Designing a minibinder against a bacterial anti-sigma factor antagonist

Target, the anti-sigma factor antagonist: MIGVKGLFSVKDFFWEYIVKLDKREEKGVMIVTASEKIDGITSPELENFLTDLIQKTTSNIILDCSDLKYISSAGLRVVLVTAKKLRAQNRELFLSGLNGPAKDVFQLSGFYSILKIFDTTAQALEQE

Starting binder: MTREEYEALKKRLEKVQRENFGKFLRYLSDGDEDDEELDEEIRDLQNYQFGLLDRIIAYLRSQ

This is the structural model for those sequences.
Amino acid sequence: MIGVKGLFSVKDFFWEYIVKLDKREEKGVMIVTASEKIDGITSPELENFLTDLIQKTTSNIILDCSDLKYISSAGLRVVLVTAKKLRAQNRELFLSGLNGPAKDVFQLSGFYSILKIFDTTAQALEQE
Amino acid sequence: MTREEYEALKKRLEKVQRENFGKFLRYLSDGDEDDEELDEEIRDLQNYQFGLLDRIIAYLRSQ
């Protein structure tokens, strides 16, 4: 059984398809933490998570990107659709903590001018 | 892709974003979720803009 260490090499390929999603509530606002990578493979998981959350809550939602290392155009599409769905219910999507390559993608996408993006979750929580 | 081509692509992306800024704002503020024509226009616009964006990102990551 010890000789099956080669399976860890195969398992290492799966790290390229990892997104980690957690949620918590703070001051009556739902905060979703998106970690690792959102791409064409993992973006359906983000979309399903957010859709389920929208159905079960009534508050604004903060997408905390402080641990998000990368996002592709597929992820950007999910973010925009999520913002639209929330706006239709008189709710807002706020983003926070963008840094590194993920921040560069959001800036180049033009999303800073159409979405509500804050440096920190604390700043986003101060919004109404 | 060369640095000159990258700069031209970046300017093209910025121009398209600027020209369609109002359409994206309308999409986000539109309460009518059944507006399939707007949804299709936004999807087509995103496909074009994201195509440019993906090329720009690929260049930057190769540097």
């Amino acid at each position: 059984m010890i000789g099956v260490k080669g399976l860890f090499s195969v398992k290492d390929f799966f790290w390229e398809y990892i997104v980690k999603l957690d949620k918590r509530e703070e001051k009556g606002v739902m905060i979703v933490t998106a970690s690792e990578k959102i791409d064409g493979i993992t973006s359906p998981e983000l979309e399903n998570f957010l859709t389920d959350l929208i159905q079960k809550t009534t508050s604004n939602i903060i997408l905390d990107c402080s641990d998000l290392k990368y996002i592709s155009s597929a992820g950007l599409r999910v973010v925009l659709v999520t913002a639209k769905k929330l706006r239709a219910q008189n709710r807002e999507l706020f983003l926070s903590g963008l840094n590194g390559p993920a921040k560069d993608v959001f800036q180049l996408s033009g999303f800073y001018s159409i979405l509500k993006i804050f440096d920190t979750t604390a700043q986003a929580l101060e919004q109404e | 892709m060369t640095r000159e081509e990258y700069e031209a692509l970046k300017k093209r992306l910025e121009k398209v974003q600027r020209e369609n800024f109002g359409k994206f704002l309308r999409y986000l503020s539109d309460g009518d979720e059944d507006d399939e024509e707007l949804d299709e226009e936004i999807r087509d616009l995103q496909n074009y803009q994201f195509g440019l964006l993906d090329r720009i990102i690929a260049y930057l990551r190769s540097q």

All structures and binding outcomes here come from prediction, and none has been measured.

Trial 1. With the starting binder as the reference, what happens on swapping tyrosine 27 to serine in its first helix and glutamine 46 to aspartate in its second? Result: The modelled interaction gets much weaker. Tyr27 lies against the target's Leu80 and Lys84, whereas the small serine makes no lasting contact. Asp46 gives up glutamine's hydrogen bond to the target's Arg77 for a salt bridge with Lys84, and the binder shifts position. The new charge pair apparently cannot make up for what is lost.

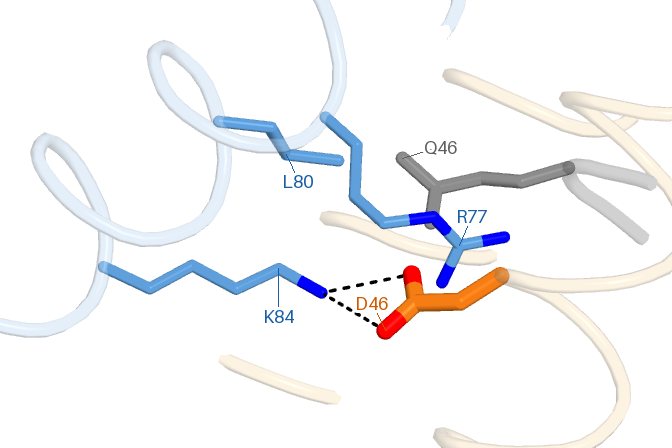
Glutamine 46 to aspartate near the target's Arg77, Leu80 and Lys84, with the old side chain gray, the new one orange and target residues blue. These views use one predicted model apiece and draw its polar contacts as dashes; the text counts only contacts that most of the models share.

Trial 2. What about aspartate 39 to isoleucine, isoleucine 56 to valine and isoleucine 57 to leucine, all in the second helix? Result: The design comes out far behind in the prediction, with no reliable bound arrangement. In the reference, Ile57 rests on the target's Val105, while the other two only graze the target. Such modest contacts do not explain so large a loss.

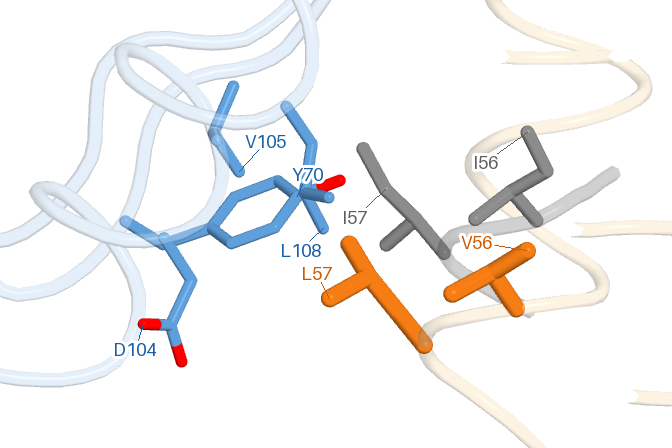
Isoleucine 57 to leucine and isoleucine 56 to valine, with the target's Tyr70, Asp104, Val105 and Leu108.

Trial 3. How does the binder fare with phenylalanine 21 to glutamate in the first helix and leucine 60 to glutamine in the second? Result: It comes out ahead in the prediction and becomes the reference. Phe21 packs against the target's Ser113 and Ile114, which Glu21 only brushes, and position 60 skims the target's Leu108 either way. The contacts do not explain the gain, though polar side chains may suit these positions at the edge of the interface.

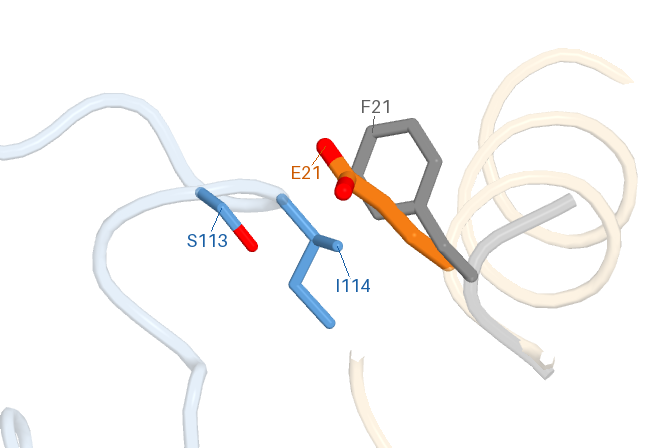
Phenylalanine 21 to glutamate, with the target's Ser113 and Ile114.

Trial 4. What follows from tyrosine 27 to glycine together with isoleucine 56 to valine? Result: The pair is expected to hurt badly, and the model finds no convincing placement for the binder. Glycine removes the ring that covers the target's Leu80 and Lys84, and it also tends to loosen helices. That seems a likelier cause than trimming Ile56, which scarcely reaches the target's Leu108.

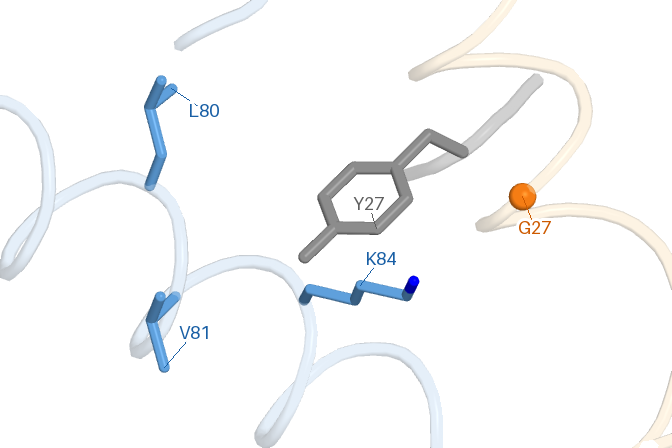
Tyrosine 27 to glycine, with the target's Leu80, Val81 and Lys84.

Trial 5. Suppose the second helix takes phenylalanine 50 to tyrosine, leucine 53 to tyrosine and isoleucine 57 to leucine: what then? Result: The modelled interaction weakens sharply. Phe50 sits among the target's Ser73, Leu76, Arg77 and Phe111; Tyr50 loses Arg77 and Phe111 and picks up Ser72. Tyr53 trades the target's Ser109 for Val105, which Leu57 no longer holds. The binder's Asn47 and Asp54 also lose their hydrogen bonds to Arg77 and Ser73, suggesting that the bulkier side chains unseat this helix.

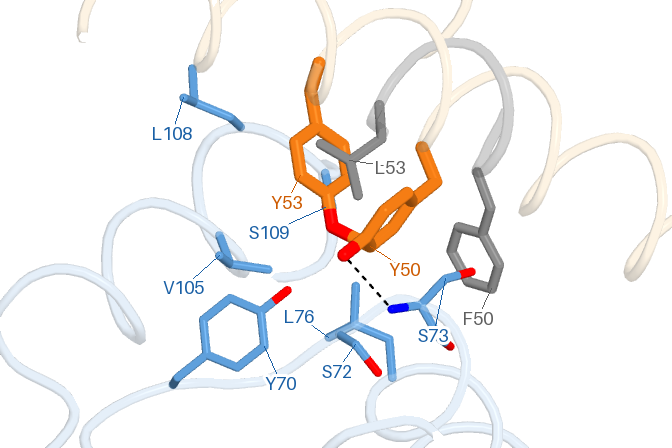
Phenylalanine 50 to tyrosine and leucine 53 to tyrosine, with target residues including Ser73, Leu76, Val105 and Leu108.

Trial 6. Where do phenylalanine 50 to methionine and aspartate 54 to glutamate leave the design? Result: It comes out behind in the prediction. Met50 keeps the target's Ser73 and Leu76 but lets go of Arg77 and Phe111, so a flexible chain seems to fill this site less well than a flat ring. The longer Glu54 loses the hydrogen bond to Ser73, and the binder's Arg43 draws close to the similarly positive Arg77. Either swap could be responsible.

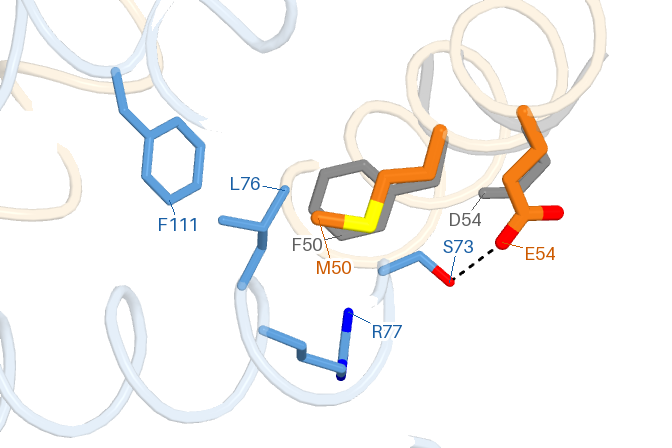
Phenylalanine 50 to methionine and aspartate 54 to glutamate, with the target's Ser73, Leu76, Arg77 and Phe111.

Trial 7. What is the effect of tyrosine 27 to tryptophan, phenylalanine 50 to tyrosine and leucine 53 to lysine? Result: Together they are expected to hurt a great deal. Trp27 preserves tyrosine's contacts and adds the target's Val81, so the trouble probably lies in the second helix. As the binder shifts, Tyr50 leaves the phenylalanine's site for the target's Leu108. Lys53, which brings a charge to a nonpolar surface, hardly reaches that leucine.

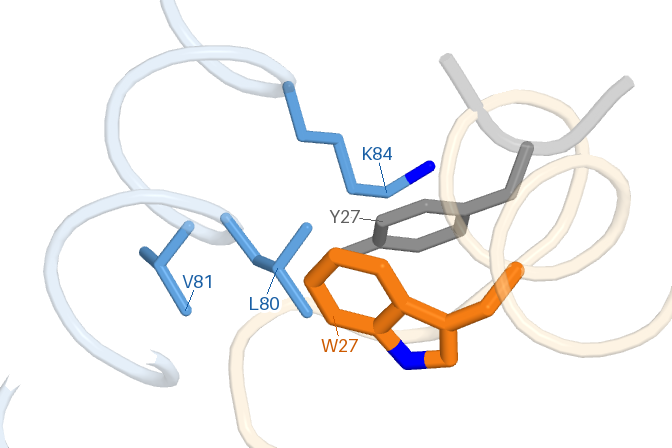
Tyrosine 27 to tryptophan, with the target's Leu80, Val81 and Lys84.

Trial 8. How about glutamine 17 to tyrosine in the first helix, with glutamine 46 to glutamate? Result: The modelled interaction gets weaker. Gln17 hydrogen-bonds to the target's backbone at Leu108 and Ser109; Tyr17 instead bonds to Gly110 and Ser113 and leans on Ile114. Glu46 keeps the contact that Gln46 now makes with the target's Leu80 and adds a salt bridge to Arg77. These contacts look reasonable and leave the loss unexplained.

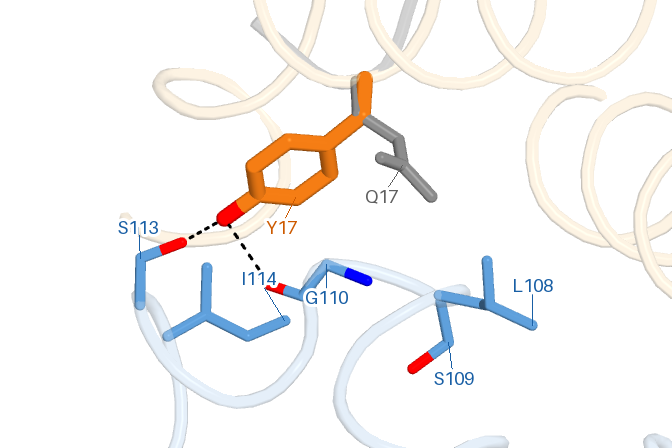
Glutamine 17 to tyrosine, with the target's Leu108, Ser109, Gly110, Ser113 and Ile114.

Trial 9. What if glutamine 46 to glutamate is combined with asparagine 47 to tyrosine and arginine 61 to tryptophan, near the binder's end? Result: The combination comes out behind in the prediction. Glu46 again pairs with the target's Arg77, and Trp61 packs on the target's Tyr70, which Arg61 only grazes. Tyr47, however, loses asparagine's hydrogen bond to Arg77 and finds no steady partner. That loss may outweigh the gains, or the glutamate may itself be unhelpful.

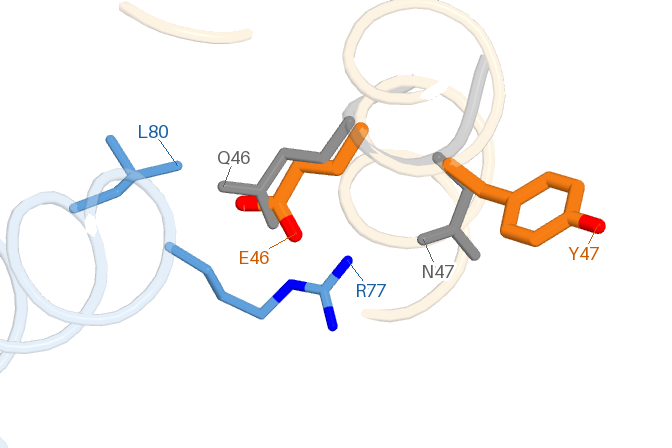
Glutamine 46 to glutamate and asparagine 47 to tyrosine, with the target's Arg77 and Leu80.

Trial 10. What comes of arginine 43 to aspartate, glutamine 46 to aspartate and phenylalanine 50 to asparagine, along the second helix? Result: The modelled interaction becomes far weaker. Small, polar Asn50 holds none of the ring's contacts, and the binder settles in a different position. Asp46 moves from the target's Leu80 to a hydrogen bond with Ser73, while position 43 has no steady contact before or after. Losing the ring is the most plausible cause.

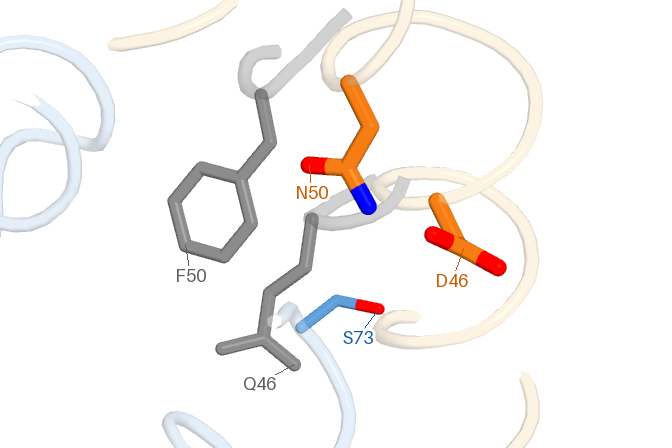
Phenylalanine 50 to asparagine and glutamine 46 to aspartate beside the target's Ser73, with the old binder overlaid on the new pose.

Trial 11. How do lysine 10 to arginine and phenylalanine 24 to tyrosine, in the first helix, fare alongside isoleucine 57 to valine? Result: The swaps are expected to help, and all join the reference. Arg10 reaches the target's Leu108, where lysine has no stable contact. Tyr24 keeps the aromatic packing on the target's Leu80 and Ile114, and Val57 rests on Tyr70 rather than Val105. The binder's Gln49 also gains a hydrogen bond to the backbone of the target's Ser109 as Gln17 loses one. No single swap can take the credit.

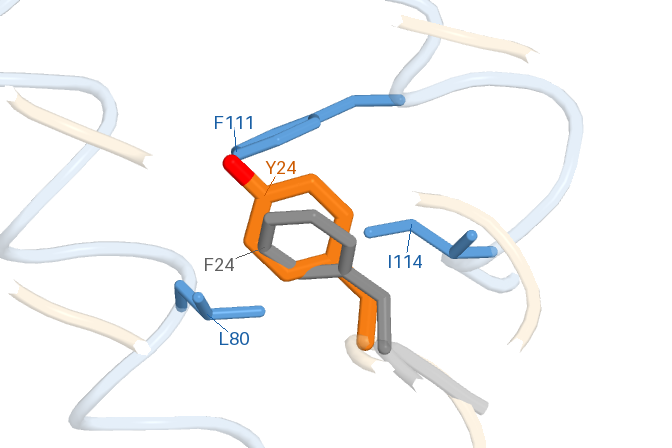
Phenylalanine 24 to tyrosine, with the target's Leu80, Phe111 and Ile114.

Trial 12. What happens with arginine 10 to lysine and phenylalanine 50 to tyrosine? Result: This design comes out behind in the prediction. Lys10 gives up the contact with the target's Leu108. Tyr50 again loses the target's Arg77 and Phe111, and the binder's Asp54 loses its bond to Ser73. The added hydroxyl seems to fit poorly here, although the swap at position 10 may share the cost.

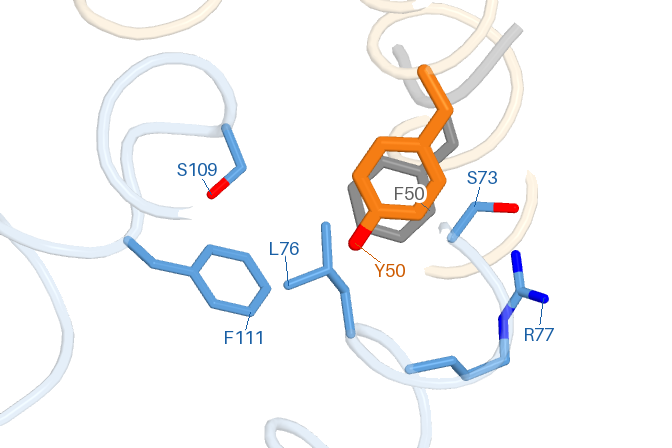
Phenylalanine 50 to tyrosine, with the target's Ser73, Leu76, Arg77, Ser109 and Phe111.

Trial 13. What about tyrosine 27 to arginine, leucine 28 to tyrosine and aspartate 54 to leucine? Result: They are expected to hurt severely, leaving no trustworthy model of the complex. Leu28 nestles among the target's Leu80, Ala83, Lys84 and Ile114, where tyrosine may be too large. Arg27 would put a positive charge beside Lys84, and leucine's side chain cannot replace Asp54's hydrogen bond to the target's Ser73. Any of these could contribute.

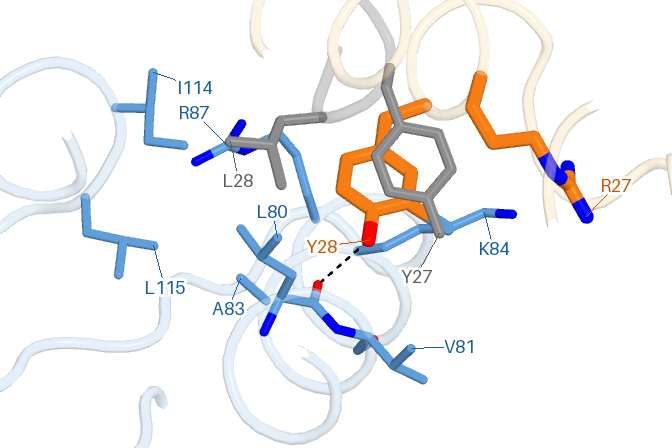
Leucine 28 to tyrosine and tyrosine 27 to arginine, with target residues including Leu80, Ala83, Lys84 and Ile114.

Trial 14. What do glutamate 33 to leucine, in the loop between the helices, and aspartate 39 to asparagine do? Result: The modelled interaction gets stronger, and this design becomes the reference. Glu33 packs only on the target's Ala88, whereas Leu33 also lies against Lys84 and Lys85. Lysine's long carbon stem can support nonpolar packing, which may explain the gain. Asn39 merely brushes Lys84, but its share cannot be separated out.

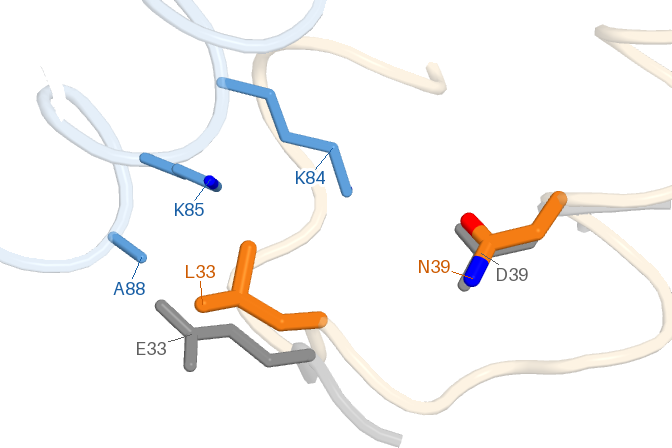
Glutamate 33 to leucine and aspartate 39 to asparagine, with the target's Lys84, Lys85 and Ala88.

Trial 15. How does the design respond to lysine 11 to alanine in the first helix, with isoleucine 56 to valine? Result: It comes out about level in the prediction, so the reference stays. Position 11 has no steady target contact either way, and Val56 packs on the target's Leu108 as Ile56 now does. This tolerance suggests that the other swaps drive the losses in trials 2 and 4, though the reference has since changed.

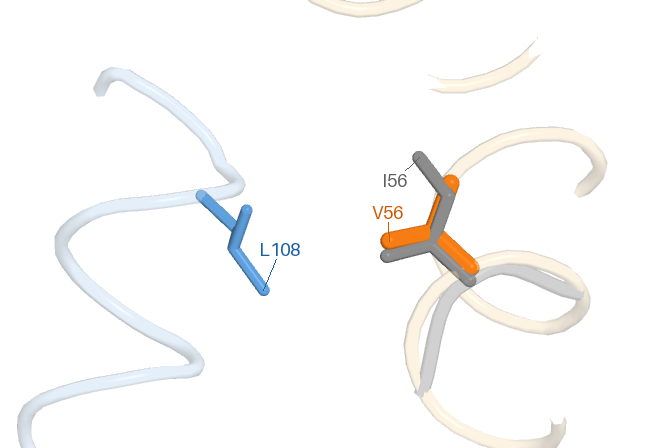
Isoleucine 56 to valine, with the target's Leu108.

Trial 16. What follows from lysine 11 to alanine, glutamine 17 to valine and, in the second helix, isoleucine 42 to valine? Result: The modelled interaction is essentially unchanged, and the swaps are not kept. Val17 retains contact with the target's Gly110 but loses the packing on Ser109 and the hydrogen bond to Leu108's backbone, so that bond appears dispensable. Position 11 stays clear of the target, and position 42 only skims its Leu80.

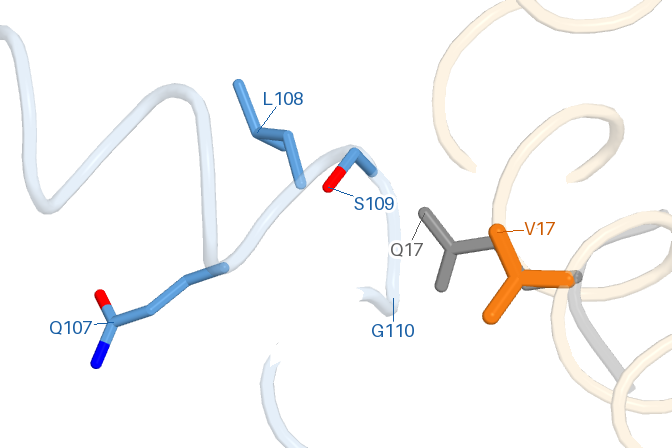
Glutamine 17 to valine, with the target's Gln107, Leu108, Ser109 and Gly110.

The best design carries the swaps of trials 3, 11 and 14 and comes out far ahead of the start in the prediction, with a confidently modelled interface.

Final binder: MTREEYEALRKRLEKVQRENEGKYLRYLSDGDLDDEELNEEIRDLQNYQFGLLDRIVAYQRSQ

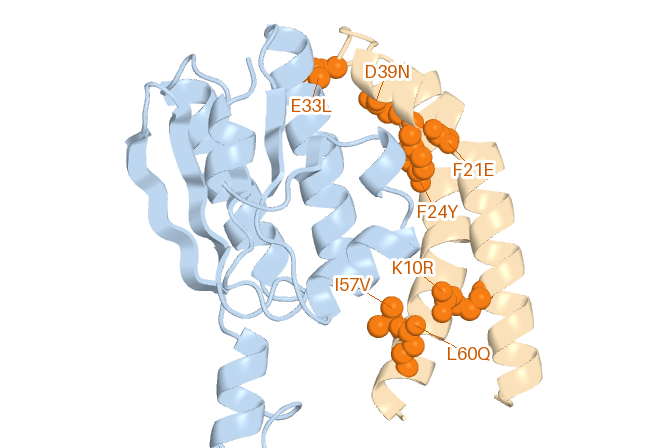
The final complex, with the target pale blue, the binder pale orange and side chains that differ from the start as orange spheres.

What does this target want from a binder? The predictions favor two main areas of packing, though every trial combines swaps and each preference is therefore an inference. In one, the binder's Phe50 sits among the target's Ser73, Leu76, Arg77 and Phe111, supported by hydrogen bonds from Gln46 and Asn47 to Arg77 and from Asp54 to Ser73. In the other, aromatic rings at binder positions 24 and 27 and leucine at 28 cover the target's surface around Leu80, Lys84 and Ile114, with Leu33 extending toward Lys85 and Ala88.

Around these, the predictions favor the binder's Arg10, Leu53 and either isoleucine or valine at 56 against the target's Leu108, Val57 against its Tyr70, and polar side chains at binder positions 21 and 60. They weigh against replacing Phe50, even with tyrosine, against small or positive side chains at 27, and against tyrosine at 28 or tyrosine or lysine at 53. Every design with an acid at 46 also falls behind in the prediction, even when it gains a salt bridge.